# Reading mutations in a minibinder against an RNA phosphodiesterase

The starting design is a 72-residue minibinder that sets its strands and loops against the RNA 2',3'-cyclic phosphodiesterase of Halomonas. Every structure and binding outcome here is predicted, not measured.

Target: MANQRRLFLALWPDPAMREELSRATDQAHRACGGHPVAPENFHLTLAFLGQVPDERLPTLLALTNAFSWPSGTITLDRVGYFQHTGMLWLGSQAPTPDLLGLYQRLWRSLADEGLSAPEREFLPHVTLLRHAAPPSPGILPSVSLSWHYNTLQLIESVTTAGGPRYTSLATSSGE

Starting design: QYVIEKEIEGYDKVYIFYFPNPKNPSDTDVIIMAKKDGKLSEAATFTLDDEEDYPFHEFELNGKKFVEEFLQ

Here is the predicted structure of the unmutated complex.
Amino acid sequence: MANQRRLFLALWPDPAMREELSRATDQAHRACGGHPVAPENFHLTLAFLGQVPDERLPTLLALTNAFSWPSGTITLDRVGYFQHTGMLWLGSQAPTPDLLGLYQRLWRSLADEGLSAPEREFLPHVTLLRHAAPPSPGILPSVSLSWHYNTLQLIESVTTAGGPRYTSLATSSGE
Amino acid sequence: QYVIEKEIEGYDKVYIFYFPNPKNPSDTDVIIMAKKDGKLSEAATFTLDDEEDYPFHEFELNGKKFVEEFLQ
């Protein structure tokens, strides 16, 4: 019964950035435990769409393929932690106005197709660990990863016993 | 695991429990216990997906929707 798919749109790191994220993850994992994100799964989500009926998929593929957007840079130098899920993540200490603009443009396109943005503030981040112990204040004290993002993907997520399996359904390159 | 106590109209107290999912350790199970007229009962149970990137979730009590946020 594949009438729905769990979908999201996310910025995906190149192999060099994946290696940097993996090194930070290994260090954090040794300190806090938890379940580390596999290197191929690192991403920064712009739009979580949830369960989407299959009849909407052609529209989302077309939207993604036609989406025109500028590439940019984010510096990942802020360590964050969500206590309810034990999620340890990297974000940006400085404001990210270009990325916020990208987020807003994407949701405007999605809104034209009847998909509404969440009413919550955009918090750009890359998850490193889940169900980790709370980090000490000095965890990853020198972390500063400069990520030039230029790849947006429409992803289908399938839950497996070993964690999520992500399949790219469409890719949009930044300009 | 983690727990929150909340004051919600129509209830003495509401508790929200968060546990790692035993079958998929990347997911988090949520159990909402509601106390009304001195009686505690399970009001909702669901799983937060490992892909939920915003630190919030919705739940219902007696047909009303509520949102819980964990911005830090």
């Amino acid at each position: 019964m594949a009438n729905q798919r769990r979908l999201f749109l996310a910025l995906w790191p190149d192999p060099a950035m994946r290696e940097e994220l993996s090194r930070a993850t290994d260090q954090a994992h040794r300190a806090c435990g938890g379940h580390p994100v596999a290197p191929e799964n690192f991403h920064l989500t712009l739009a979580f769409l949830g369960q989407v009926p299959d009849e909407r998929l052609p529209t989302l593929l077309a939207l993604t393929n036609a989406f025109s957007w500028p590439s940019g840079t984010i510096t990942l130098d802020r360590v964050g932690y969500f206590q309810h899920t034990g999620m340890l993540w990297l974000g940006s200490q400085a404001p990210t106005p270009d990325l916020l603009g990208l987020y807003q443009r994407l949701w405007r396109s999605l809104a034209d197709e009847g998909l509404s943005a969440p009413e919550r503030e955009f918090l750009p981040h890359v998850t490193l660990l889940r169900h980790a112990a709370p980090p000490s204040p000095g965890i990853l004290p020198s972390v500063s990863l400069s990520w030039h993002y230029n790849t947006l993907q429409l992803i289908e997520s399938v839950t497996t016993a070993g964690g999520p399996r992500y399949t790219s359904l469409a890719t949009s390159s930044g300009e | 695991q983690y727990v929150i106590e909340k004051e919600i109209e129509g209830y003495d107290k509401v508790y929200i429990f968060y546990f790692p999912n035993p079958k998929n350790p990347s997911d988090t199970d949520v159990i909402i216990m509601a106390k009304k007229d001195g009686k505690l009962s399970e009001a909702a149970t669901f799983t937060l997906d490992d892909e939920e990137d915003y630190p919030f979730h919705e739940f219902e009590l007696n047909g009303k929707k509520f949102v819980e946020e964990f911005l830090q």

An acidic binder loop places Asp49 by the target's Arg6, Asp50 by its Arg130, and Glu51 among its Arg6, Phe8 and Phe48. On the binder's strands, Tyr2 and Tyr18 lean on target His84, while Phe56, Val67 and Glu69 meet target Arg120. Each mutant is made from the template, the best binder so far.

## 1. L48S and D49K

Problem: What follows from L48S in strand 4 and D49K in the adjoining loop?

Solution: The mutant scores below the template. Leu48 only grazes target His84 and Thr85, whereas Asp49 forms a salt bridge with Arg6. Lysine may repel that arginine, but no reliable pose emerges to confirm it.

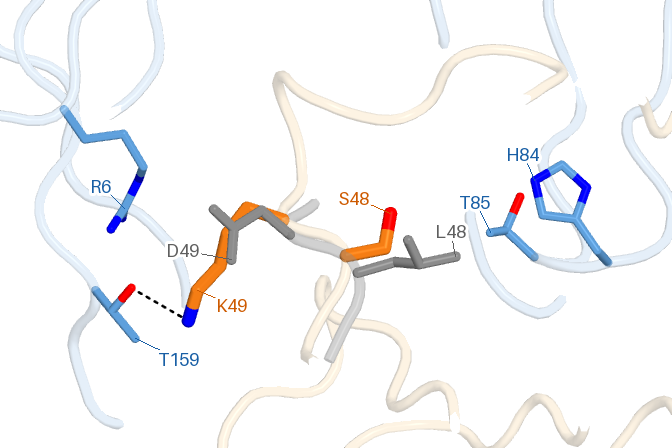
D49K and L48S, with old side chains gray, new ones orange, and target Arg6, His84 and Thr85 blue. Only one of the repeated predictions is pictured each time, with dashes for its possible hydrogen bonds; some don't hold up in repeat predictions, and the text doesn't count them.

## 2. Y2S and E69H

Problem: How do Y2S in strand 1 and E69H in strand 6 fare?

Solution: They bring a predicted loss, with an uncertain pose. Serine probably cannot cover target Gln83 and His84 as Tyr2 does, and histidine lacks the charge that pairs Glu69 with target Arg120.

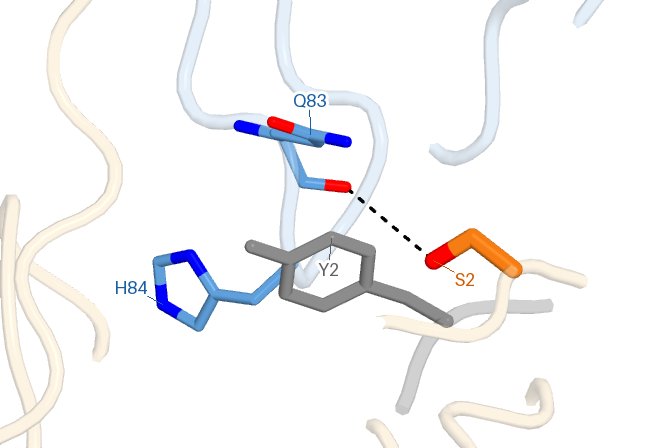
Y2S beside target Gln83 and His84.

## 3. L48E and E69L

Problem: What if strands 4 and 6 trade residues through L48E and E69L?

Solution: This scores below the template and cannot be placed reliably. Leucine cannot keep the salt bridge to target Arg120, and Glu48 adds charge where leucine skims target His84 and Thr85. Either could matter.

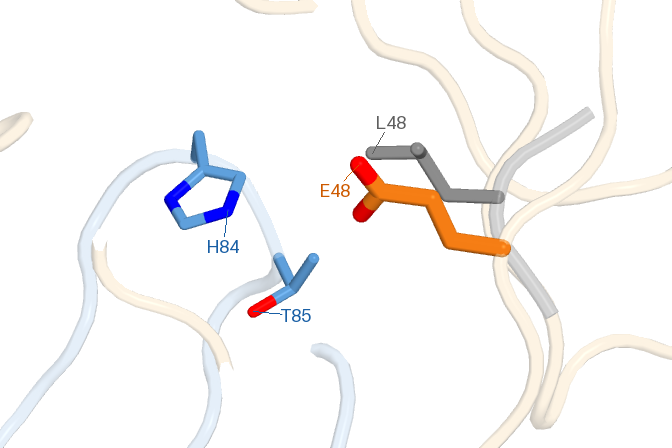
L48E near target His84 and Thr85.

## 4. P25E and Y54A

Problem: What do the loop mutations P25E and Y54A do?

Solution: The prediction is about level, so the template stays. Glu25 keeps the backbone hydrogen bond to target His131 and adds a bond to His35. Ala54 gives up tyrosine's contact with target Pro118, and binder Asp50 loses contacts too, perhaps offsetting the addition.

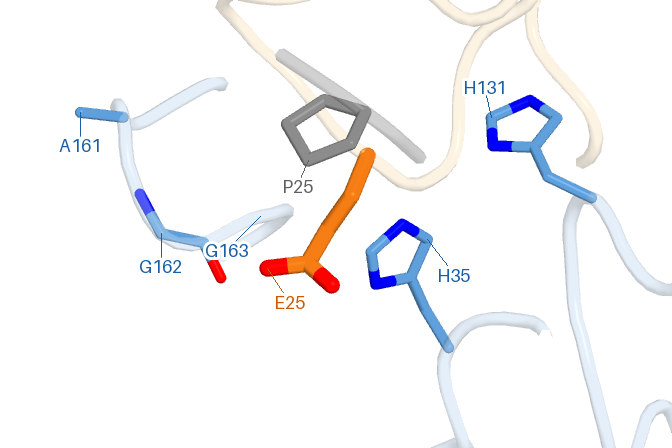
P25E with target His35 and His131.

## 5. D50E and P55I

Problem: Where do D50E and P55I, both in the acidic loop, leave the design?

Solution: It scores about the same, and neither is kept. The longer Glu50 gains a salt bridge to target Arg130 and a hydrogen bond to Tyr166. However, Ile55 meets target Phe82 more loosely than proline, and binder Glu69 loses its salt bridge.

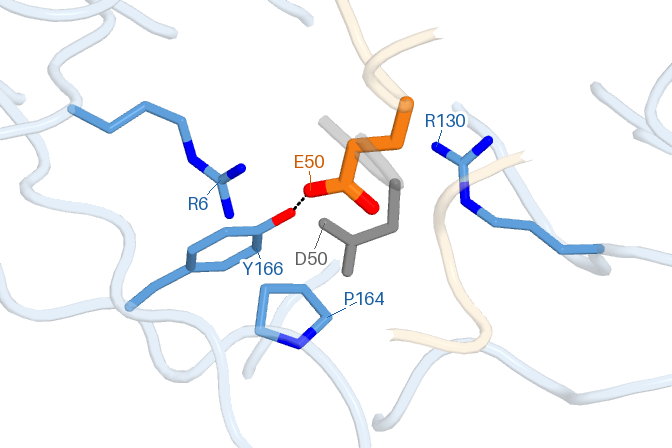
D50E among target Arg6, Arg130, Pro164 and Tyr166.

## 6. Y18A and F56T

Problem: What comes of Y18A in strand 2 with F56T in strand 5?

Solution: The result is a predicted loss. Tyr18 rests on target His84 and Phe56 on target Arg120, so removing both rings plausibly costs contact surface, although the new pose is unresolved.

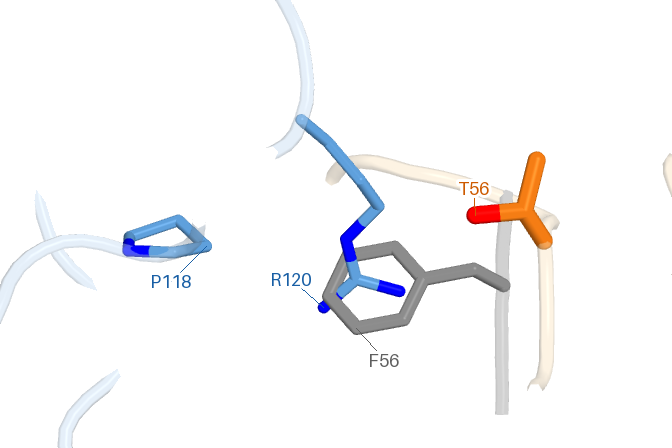
F56T by target Pro118 and Arg120.

## 7. L48E and D50E

Problem: How does L48E in strand 4 combine with D50E in the loop?

Solution: The pair scores far below the template, without a dependable pose. Since D50E appears in a level mutant, suspicion falls on replacing Leu48. That leucine hardly meets the target and may instead support the binder's fold.

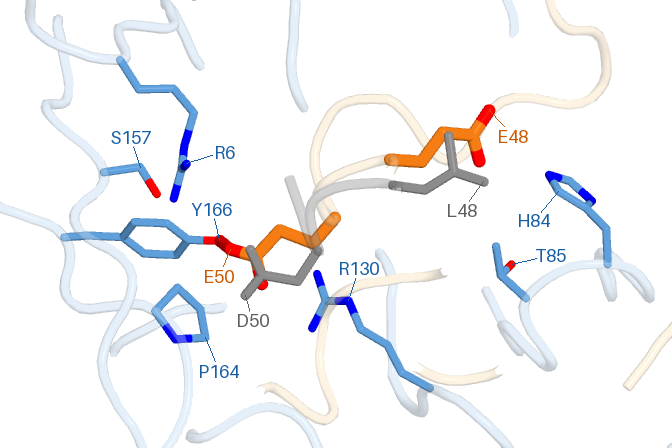
D50E and L48E with target His84, Thr85, Arg130 and Pro164.

## 8. Y2F and L71E

Problem: What happens with Y2F in strand 1 and L71E in the tail?

Solution: This mutant scores above the template and replaces it. Phe2 still covers target Gln83 and His84, suggesting the hydroxyl is dispensable. Position 71 stays peripheral, brushing target Tyr81 instead of Leu123. Binder Ser26 gains a hydrogen bond to target Arg130, and binder Glu51 and Glu52 gain backbone bonds to target Arg120. Neither mutation can take sole credit.

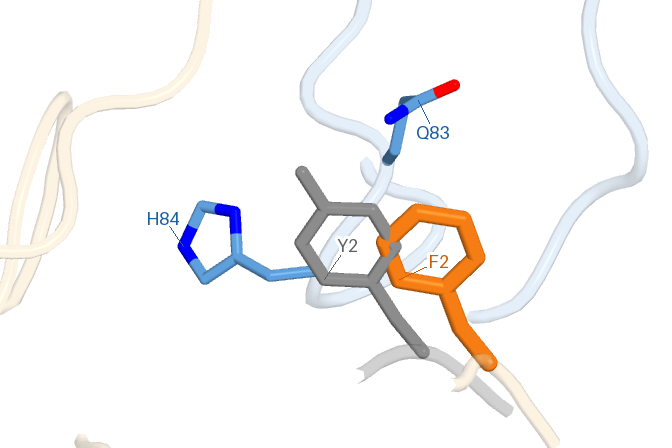
Y2F against target Gln83 and His84.

## 9. D49H and Y54L

Problem: How does the design respond to D49H and Y54L in the acidic loop?

Solution: A large predicted gain makes this the new template. The pose shifts: His49 lies against target Arg6 without aspartate's salt bridge, and Leu54 meets target Phe48, whereas tyrosine contacts Phe82, Arg120, Leu123 and His125. Binder Asp50 gains a backbone bond to target Arg130 and contact with Pro164. The benefit may come from reseating the whole loop.

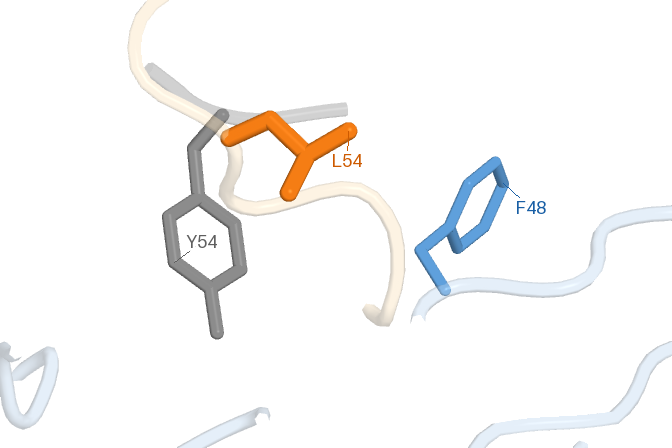
Y54L by target Phe48, with the old binder laid onto the new pose.

## 10. F2I and P25M

Problem: What is the effect of F2I in strand 1 plus the loop mutation P25M?

Solution: The mutant scores below the template. Met25 preserves proline's contacts with target His35 and His131, but Ile2 scarcely reaches target Gln83 and His84. A flat ring may suit that surface better than a branched chain.

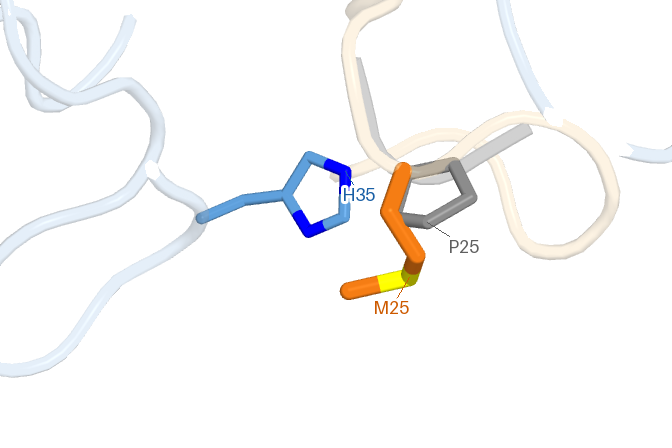
P25M next to target His35.

## 11. Y18A and D50G

Problem: What if Y18A and D50G trim strand 2 and the acidic loop?

Solution: The predicted loss is large. Ala18 still touches target His84. Gly50 keeps the backbone bond to target Arg130 but loses the salt bridge, along with the Tyr166 hydrogen bond and Pro164 contact, which points toward the missing carboxylate.

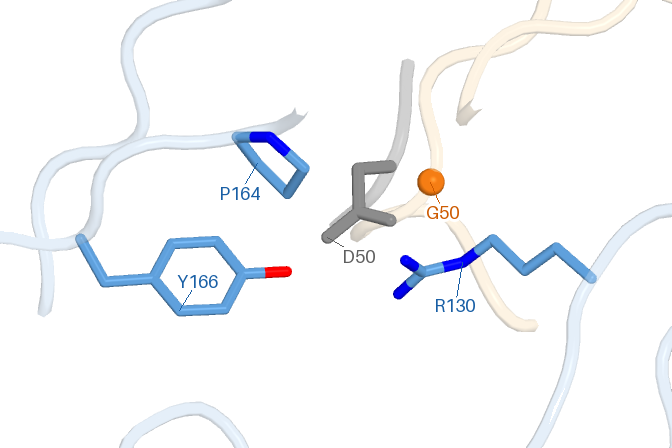
D50G with target Arg130, Pro164 and Tyr166.

## 12. S26D and T28H

Problem: How do S26D in a loop and T28H in strand 3 perform?

Solution: They score far below the template. Both positions retain their hydrogen bonds, to target His35 and His131 respectively, and add contact, so local changes do not explain it. Farther off, binder Asp53, Leu54 and Phe70 each lose a contact.

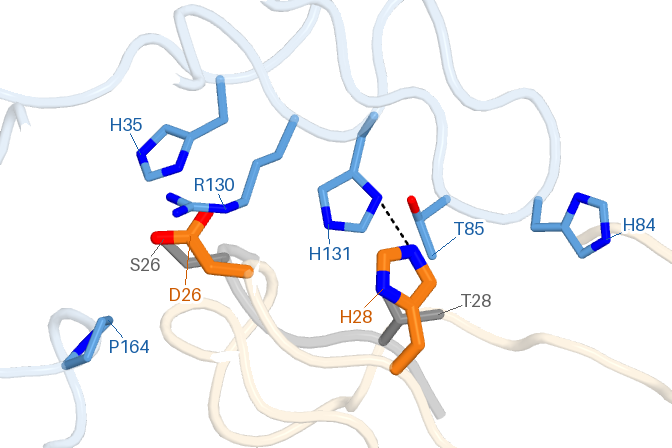
S26D and T28H amid target His35, Thr85, Arg130 and His131.

## 13. E51K and Q72E

Problem: What results from E51K in the acidic loop and Q72E at the chain's end?

Solution: A large predicted loss follows. Lys51 occupies glutamate's site but puts positive charge beside target Arg6, forfeiting that salt bridge and the hydrogen bond to Ser157. Repulsion is a likely cause, though position 72 also lets go of target Gly80 and Trp89.

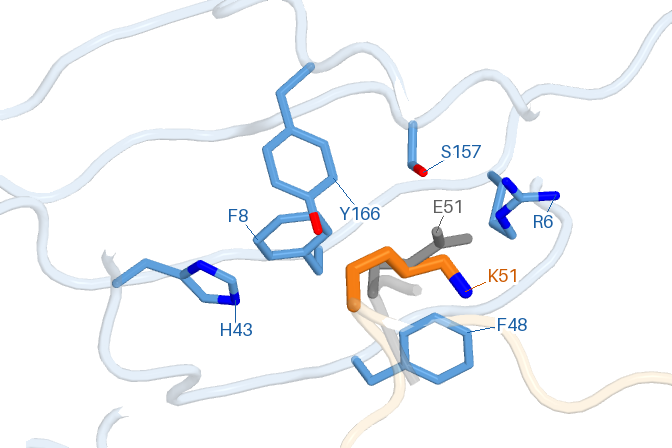
E51K among target Arg6, Phe8, Phe48 and Ser157.

## 14. F2L and V67E

Problem: Where do F2L in strand 1 and V67E in strand 6 land?

Solution: They score far below the template. Leu2 maintains contact with target Gln83 and His84, and Glu67 turns valine's contact with target Arg120 into a salt bridge. The cause is unclear, though binder Glu51, Leu54 and Pro55 each shed a contact.

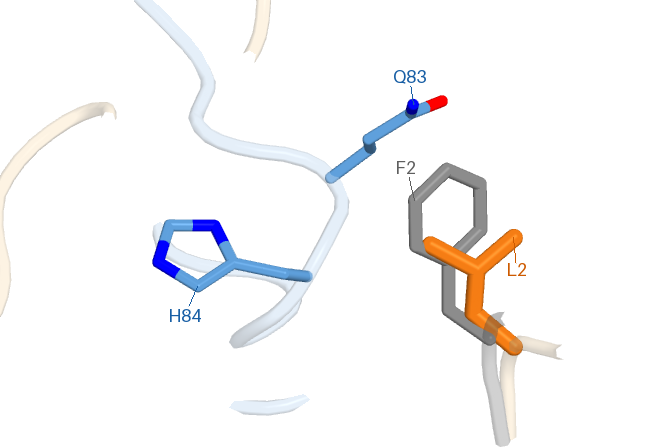
F2L beside target Gln83 and His84.

## 15. N24A and E68R

Problem: What does the loop mutation N24A do alongside E68R in strand 6?

Solution: Together they give a large predicted loss. Ala24 retains little of asparagine's contact with target Thr159, and Arg68 abandons glutamate's hydrogen bond to target His84. Neighbouring binder Glu69 loses its salt bridge, so the charge reversal may unsettle this strand.

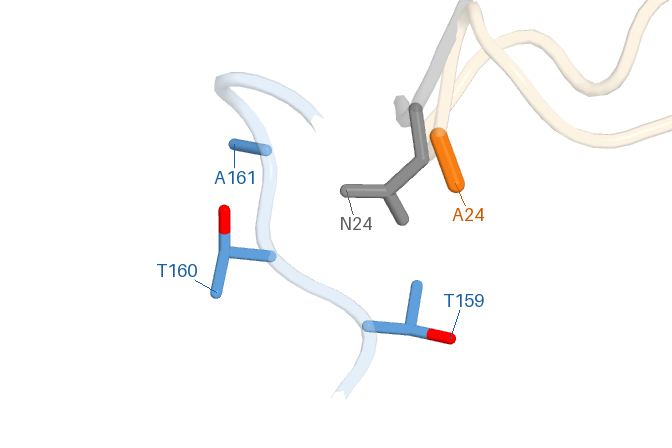
N24A near target Thr159, Thr160 and Ala161.

## 16. P25M and E51Y

Problem: How do the loop mutations P25M and E51Y turn out?

Solution: This mutant scores far below the template. Met25 again keeps proline's contacts. Tyr51 touches the same neighbours as glutamate but lacks the salt bridge to target Arg6 and the bond to Ser157, and binder Asp50 loses its own salt bridge. Filling the site seems insufficient without the charge.

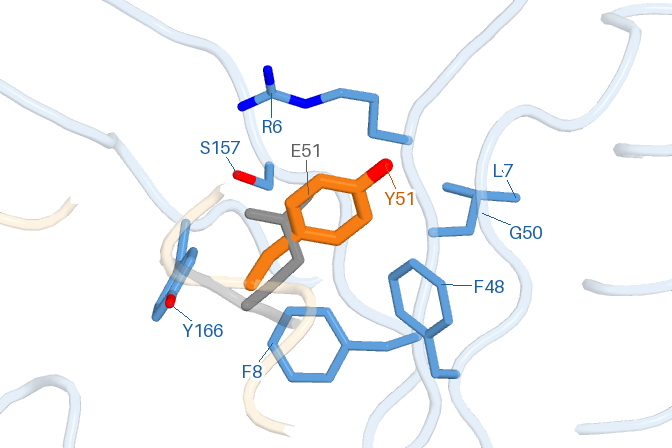
E51Y among target Arg6, Phe8, Phe48, Ser157 and Tyr166.

## 17. F56I and E69R

Problem: What about F56I in strand 5 with E69R in strand 6?

Solution: The prediction is a large loss. Ile56 holds on to target Arg120 but loses Pro118. Arg69 cannot pair with target Arg120 as glutamate does and merely brushes Glu119, consistent with a preference for an acid here.

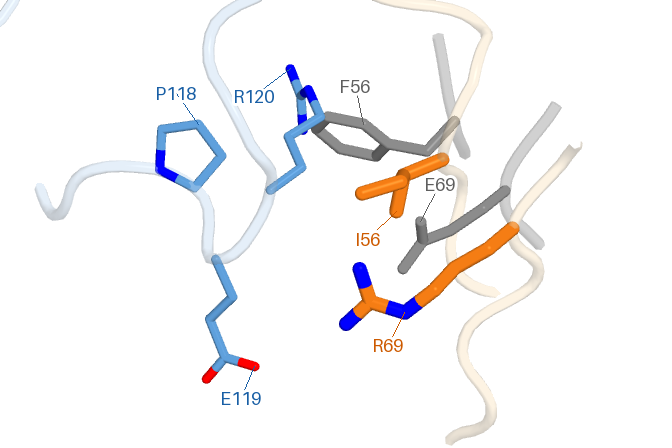
F56I and E69R by target Pro118, Glu119 and Arg120.

## What this target wants

The best design is mutant 9, which carries Y2F, D49H, Y54L and L71E. It scores far above the start, with a confidently predicted interface.

Final design: QFVIEKEIEGYDKVYIFYFPNPKNPSDTDVIIMAKKDGKLSEAATFTLHDEEDLPFHEFELNGKKFVEEFEQ

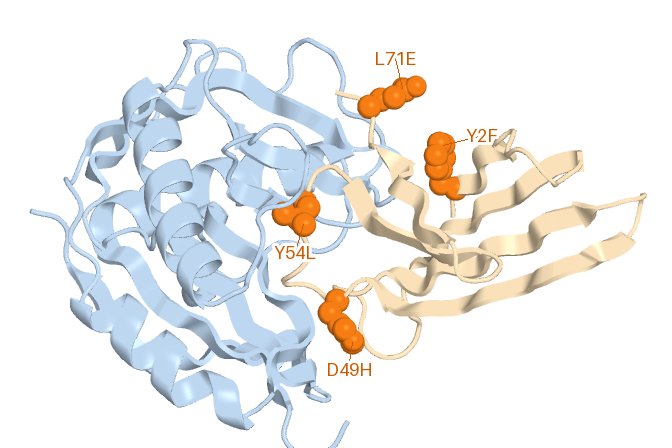
The final complex, with the target pale blue, the binder pale orange and side chains that differ from the start as orange spheres.

The predictions favor binder acids facing three target arginines: Asp50 at Arg130, Glu51 at Arg6 and Glu69 at Arg120. They also favor aromatic rings at binder positions 2 and 18 against target His84, and at 56 against target Pro118 and Arg120. His49 with Leu54 suits the binder's acidic loop, while its Ser26, Thr28 and Glu68 supply hydrogen bonds to target histidines.

Because the mutations come in pairs, each single-position preference is an inference. The predictions argue against lysine or arginine at binder positions 49, 51, 68 and 69, against stripping side chains at 50 or 56, and against making Leu48 polar. Extra acid is no general remedy, since mutants containing Asp26 or Glu67 score far below their template. Negative charge appears most useful where it also preserves the surrounding fit.